Client: The target is a Bacteroidota protein, or possibly one domain of it, described as the ferredoxin subunit of a nitrite reductase or a ring-hydroxylating dioxygenase.

Its sequence is: MKQILASFCLLLLLSCSGDDSTNNCNYLLNVGVNTTINLNLPQFSQLMFTSNSVYIPNQGNAGIIVINAGTGLYAWDAADPNHQLTNCSLLTIEGANGKCGCSDENEYSLFTGLSVNNPLPCALKAYRVTPLSNNQYSITN

The starting nanobody is: EVQLVESGGGLVQAGGSLRLSCVASGITFGDFSNAWYRQPPGNERDWVATIFGDITFYADSVKGRFTVSRDNAKNTLYLQMNSLEPEDTATYYCWDNLDNIWGQGTLVTVSS

Modelled complex:
């Protein structure tokens, strides 16, 4: 009886380890994005300088992080693309990196959208940034 | 109008090599990420390799055997596959991050 229960618990652990860990990079939704930012406004003016970034809430999956990469502005979805969306999936800006709030410690370069600590299969989801007149930029997909 | 078209798949024996190509039209490949994925028969799509600028990342299962590259003059993404194994059998897909578009795939079959 006790030996059977111990064996059953071990079998359950093996069953749990059988969970598919395959990452297809399809955790994020294709949410429509069409917004404009103006670098003349105080909340965006730091984007005039290389390596500075801002967070835009209520866009895409978990908001958008915009960085001045020197060659232009890059816009990334602020959701960690390497696992299911949860409340902790929001990337927080840490210098030139975005860090996942989950216990996985996933961290991405905002210059490249690629992971910096461990090789991870999914890059940050990009949005197109198009310069407009008067220090304005559209962000779209 | 925007299209990714993979080619270069086929039947190859284990230990062999193939080079896959993905030609973009309607967009120009630039500095942003492009990637290769594969879908083995009856399984989910798996990540294979990513390129951003000159930086490349590989899945552990292909590291050292596969090489991703991009030729912007030809608007083409490549996957050089060496030392192929039966487990590499899959339909291979090209992906563009900036426009979130996929190609229709090219089938690679590796026989033992």

Where does it sit on the target?

Consultant: The modelled site is mostly loops, around target N24 and C25, T112 and L114, and P119 through Y127, with Y74, W76 and R128 on strands. Numbering runs sequentially along each chain, without an antibody scheme. Every structure and effect on binding here comes from calculation, not experiment.

Client: What does the first step, F52→L in CDR2, do?

Consultant: Predicted affinity decreases sharply. Binder F52 rests against target T112 and L114, and with leucine the nanobody has no reliable placement. The smaller side chain may not cover that patch as the ring does.

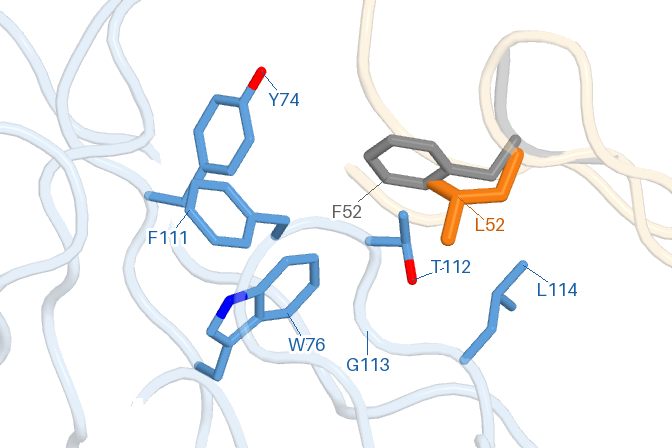
F52→L, with the old side chain in gray, the new one in orange and target residues, including T112 and L114, in blue. Only one of the repeated predictions is pictured each time, with dashes for its possible hydrogen bonds; a bond that most other predictions lack is treated as absent in the text.

Client: And F32→Y, in CDR1?

Consultant: That is predicted to be beneficial. Tyrosine keeps the ring's contacts with target Y74, W76 and A126, and neighboring binder D31 gains a backbone hydrogen bond to Y74. The added hydroxyl may settle the loop a little differently. This becomes the reference, the best design so far, on which the next mutation is made and judged.

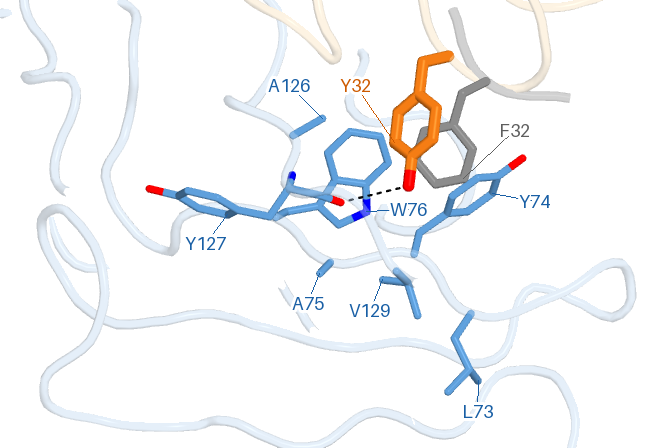
F32→Y beside target Y74, W76 and A126.

Client: What about S33→D/N97→H, in CDR1 and CDR3?

Consultant: The calculation strongly disfavors the pair. Binder S33 only grazes target L114 and A123, while binder N97 hydrogen-bonds to the target backbone at L124 and A126. The variant cannot be placed with confidence. A buried charge or lost hydrogen bonds could be responsible, but the two mutations cannot be separated.

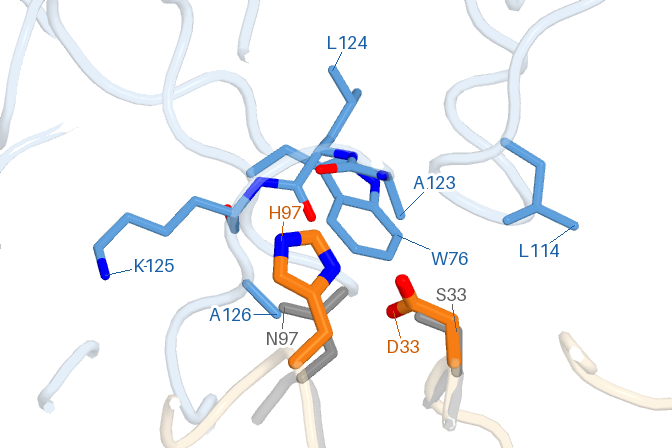
S33→D/N97→H near target L114, A123, L124 and A126.

Client: How does D31→F/F52→T fare?

Consultant: It is predicted to be very damaging. In the reference, both binder residues touch target Y74, and F52 also covers T112 and L114. No dependable complex emerges, so I can only say that a new ring at 31 alongside a small residue at 52 does not preserve the fit.

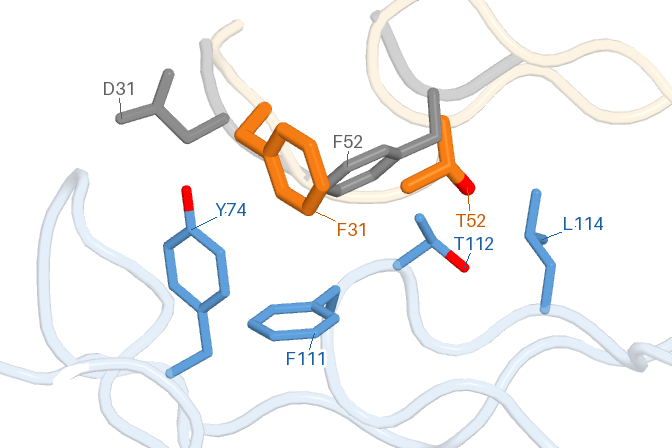
D31→F/F52→T with target Y74, F111, T112 and L114.

Client: What happens with N97→W?

Consultant: There is a large decrease in predicted affinity. Asparagine's compact amide suits the target backbone at L124 and A126. Tryptophan probably cannot reproduce those hydrogen bonds in the same space, though its own position is unresolved.

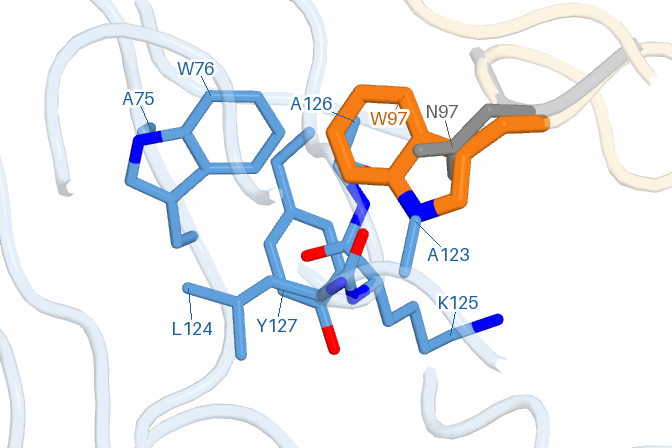
N97→W beside target W76, L124 and A126.

Client: And S33→Y?

Consultant: That is heavily disfavored, and the model finds no convincing arrangement. Serine's light contact with target L114 and A123 might suggest spare room, but there is apparently too little for an aromatic ring.

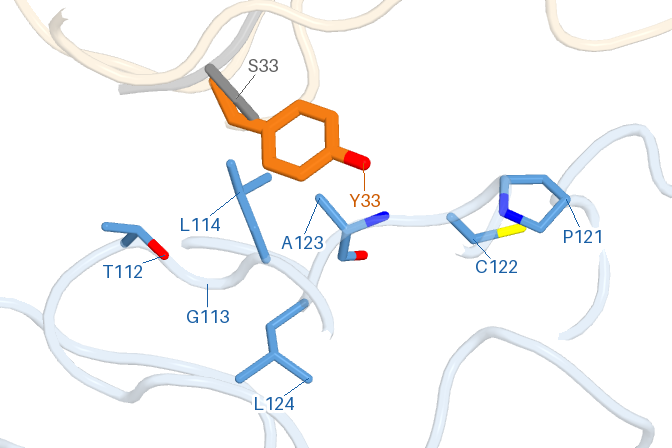
S33→Y near target L114, P121 and A123.

Client: What does N100→D do in CDR3?

Consultant: It is predicted to be neutral, so the reference keeps N100. Aspartate retains the hydrogen bond to target N30 and adds a salt bridge to K125. The cost of drawing both charges away from water may cancel their attraction.

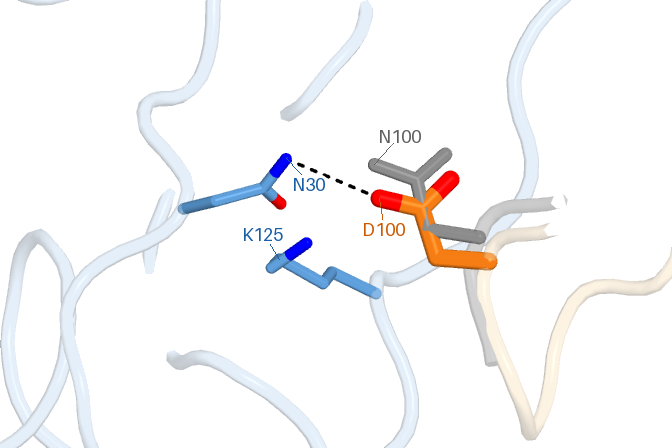
N100→D with target N30 and K125.

Client: How about F52→S?

Consultant: Predicted affinity decreases greatly. The ring's contacts with target Y74, T112 and L114 disappear, and serine forms no lasting replacement. The nanobody shifts, losing hydrogen bonds from its D31 to target Y74 and its E44 to target N24. F52 seems to help position the whole binder.

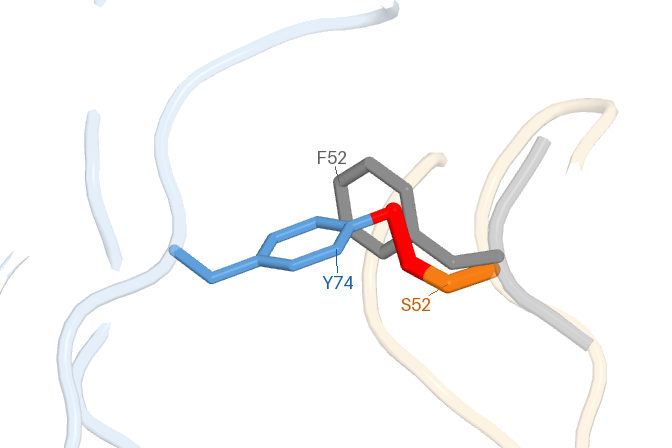
F52→S beside target Y74.

Client: What comes of L98→F, in CDR3?

Consultant: This mutation is predicted to be highly deleterious. Binder L98 lies against target Y127 and R128, whereas the variant has no trustworthy pose. Both side chains are hydrophobic, so size or shape is the likelier problem.

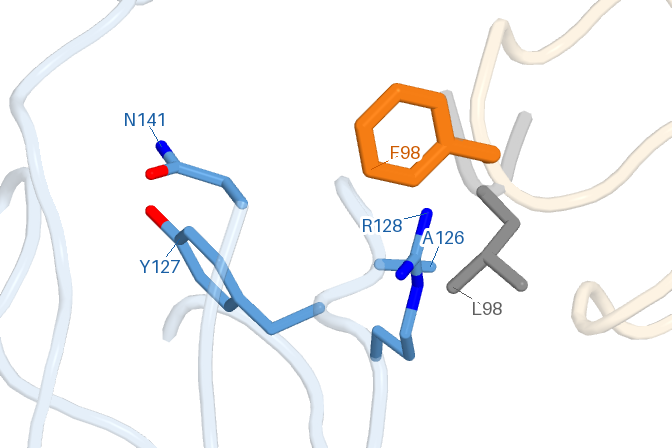
L98→F near target A126, Y127 and R128.

Client: And next door, D99→Q?

Consultant: The calculation disfavors it by a wide margin. Binder D99 forms a salt bridge with target R128, which neutral glutamine merely brushes. Binder D31 also loses its bond to target Y74, and binder F57 its contact with target S115. The negative charge appears important here.

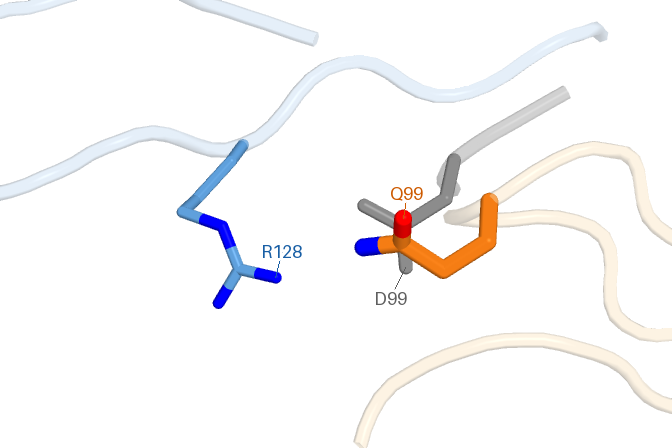
D99→Q beside target R128.

Client: What about D31→Y/F52→E?

Consultant: Together they are predicted to be severely damaging. The reference uses these positions to engage target Y74, T112 and L114, and the variant's placement is uncertain. Glutamate would plausibly suit that largely nonpolar patch poorly, but the new tyrosine may contribute too.

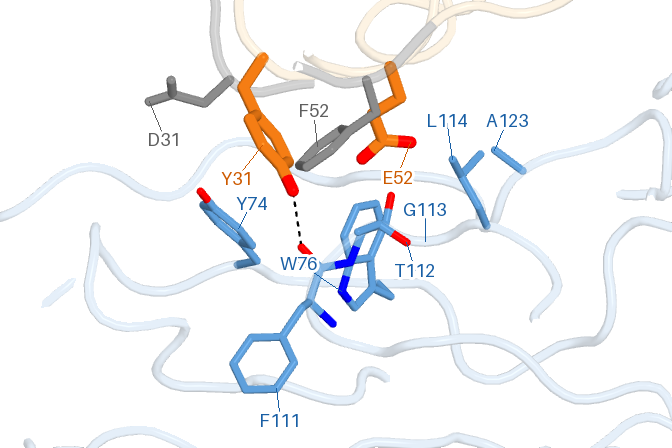
D31→Y/F52→E with target Y74, W76, T112 and L114.

Client: How does L98→M compare?

Consultant: Predicted affinity decreases steeply. Methionine still reaches target R128 but loses Y127, and binder D31 loses its hydrogen bond to target Y74. Leucine's branched shape may fit here better than either a flexible chain or a ring.

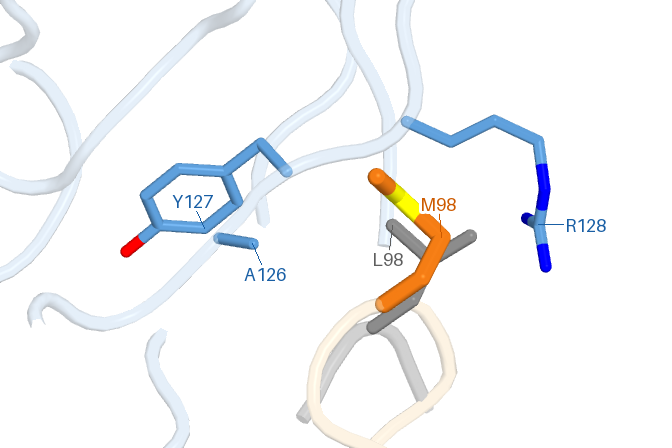
L98→M against target A126, Y127 and R128.

Client: And S33→M/L98→W?

Consultant: That step is strongly disfavored. It adds bulk both near target L114 and A123 and against Y127 and R128. Crowding is a reasonable guess, but without a credible pose I cannot say where it arises.

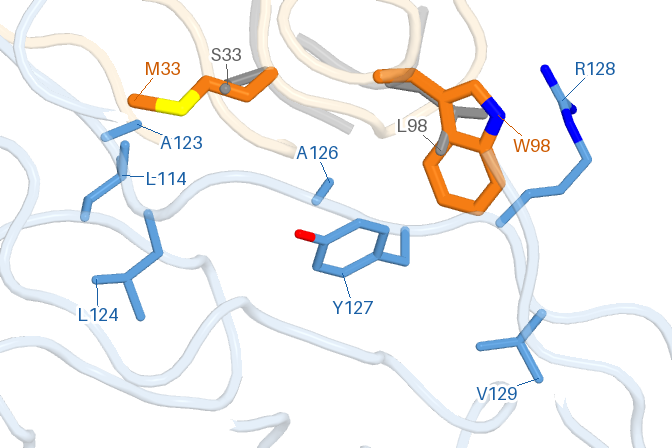
S33→M/L98→W near target L114, A123, Y127 and R128.

Client: What does T50→V do in CDR2?

Consultant: It is predicted to be very deleterious. Threonine skims target L114 and P121, while valine presses on L114 and the nanobody moves. Binder R45, D46 and W47 gain contacts with target N23, P119 and L114, respectively. However, binder Y32 leaves target W76 and A126, and binder D31 loses its bond to target Y74. The new contacts seem a poor exchange for displacing CDR1.

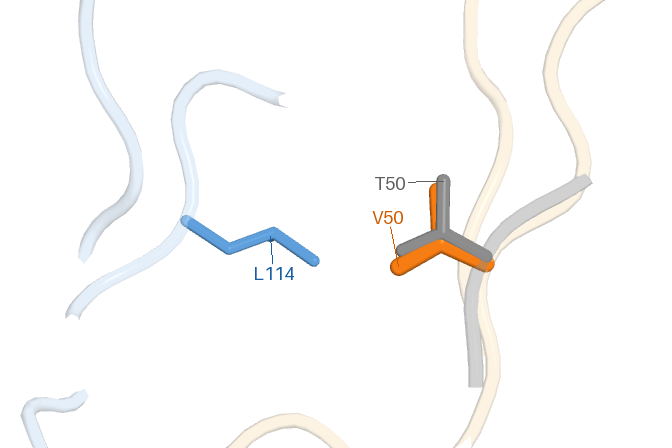
T50→V beside target L114.

Client: And F57→L, also in CDR2?

Consultant: Predicted affinity increases greatly, making this the new reference. Phenylalanine touches target L114, S115 and P119. Leucine keeps only L114, while the binder's framework W47 gains contact with target P119. A smaller residue may let the framework settle closer, although the contacts do not explain so large a gain.

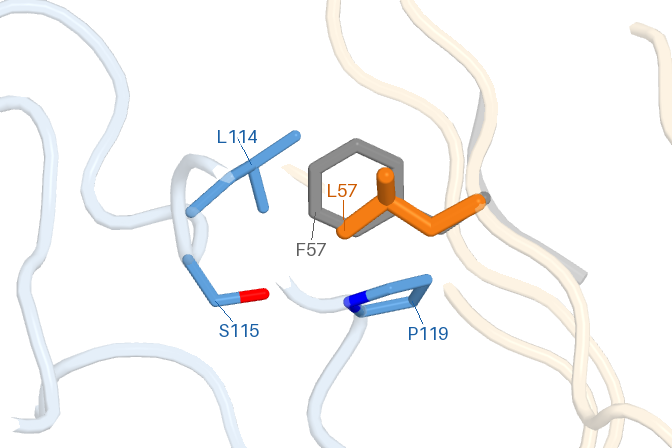
F57→L with target L114, S115 and P119.

Client: What happens with S33→P/N100→D?

Consultant: The pair is predicted to be advantageous, and both mutations join the reference. Binder P33 now sits against target L114, which binder F52 and L57 release, and F52 also leaves target Y74. Binder position 100 trades its hydrogen bond to target N30 for faint contact with N30 and K125.

Proline may fill a small space and stiffen CDR1. The earlier neutral result for N100→D points toward proline, but that comes from a different reference, so the credit remains uncertain.

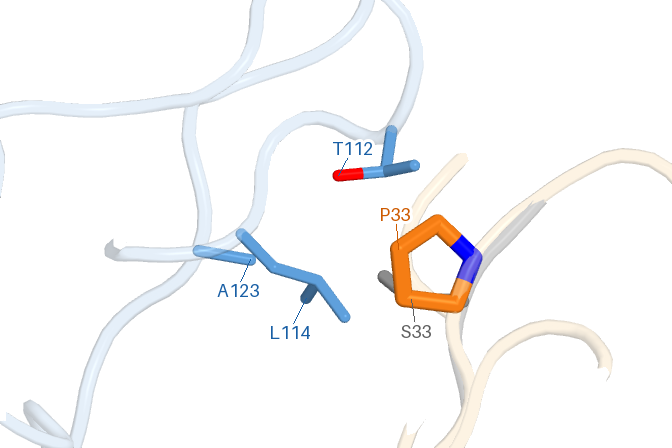
S33→P near target T112, L114 and A123.

Client: How does N97→Y fare?

Consultant: Predicted affinity decreases a great deal. Binder N97 hydrogen-bonds to the backbone of target L124. Tyrosine instead bonds to the A123 backbone and lies along C122, A123 and L124. Binder Y32 and L98 gain contacts around target Y127, while binder W47 loses target P119. These contacts do not readily explain the drop, though the larger ring may strain the fit.

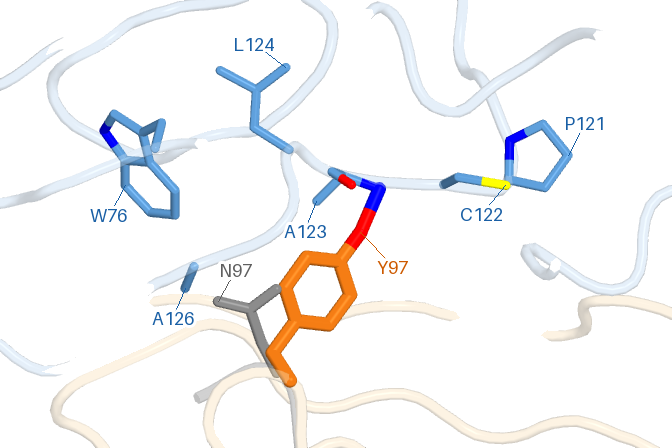
N97→Y alongside target C122, A123 and L124.

Client: What about Y32→V/D100→L?

Consultant: The calculation strongly disfavors it. Valine keeps target A126 but loses Y74 and W76, while the new leucine meets target L28 and K125. The nanobody repositions and gains some contacts, but its D31, P33 and Y37 lose their links to target Y74, L114 and C25, respectively. Removing the ring is a plausible cause, though neither mutation is isolated.

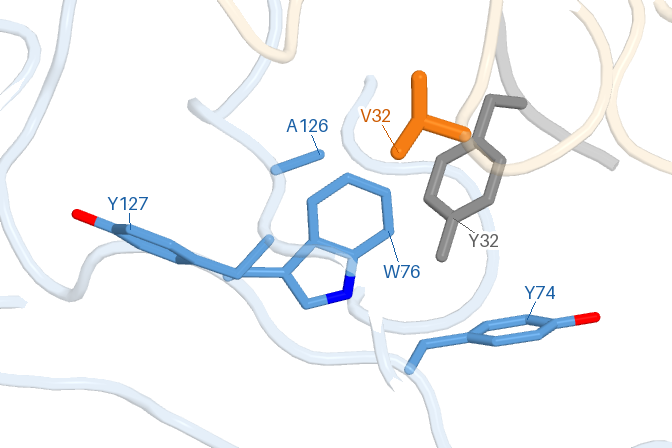
Y32→V with target Y74, W76 and A126.

Client: Which design is best overall?

Consultant: The one carrying F32→Y/S33→P/F57→L/N100→D. Its predicted affinity is far above that of the start, and its interface is modelled with confidence.

Its sequence is: EVQLVESGGGLVQAGGSLRLSCVASGITFGDYPNAWYRQPPGNERDWVATIFGDITLYADSVKGRFTVSRDNAKNTLYLQMNSLEPEDTATYYCWDNLDDIWGQGTLVTVSS

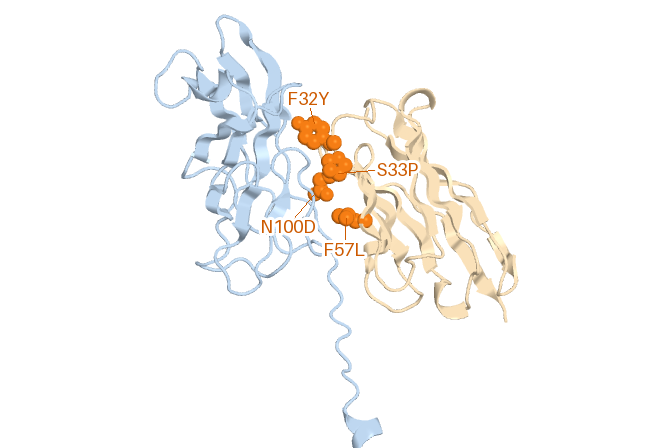
The whole final complex, with the target in pale blue, the binder in pale orange and side chains that differ from the start as orange spheres.

Client: So what does this target want from a binder?

Consultant: The predictions favor an aromatic residue at binder position 32, preferably tyrosine, against target Y74, W76 and A126, with binder D31 making a backbone hydrogen bond to Y74. Across target T112, L114 and P119 to P121, they favor a nonpolar surface made from binder P33, W47, F52, I55 and L57, with a ring at 52 but leucine at 57.

In CDR3, they favor the small amide of N97 against the target's L124 backbone, and branched L98 with acidic D99 against target R128. Aspartate at binder 100 appears optional. Binder Y37, E44 and R45 engage target N24 and C25, and binder W95 meets target A123, though no step tests these positions.

The calculations argue against bulky residues at 33 and 97, replacing F52 or L98, removing the charge at 99, and valine at 50. Extra contacts alone do not ensure higher predicted affinity, especially when they pull CDR1 from its place.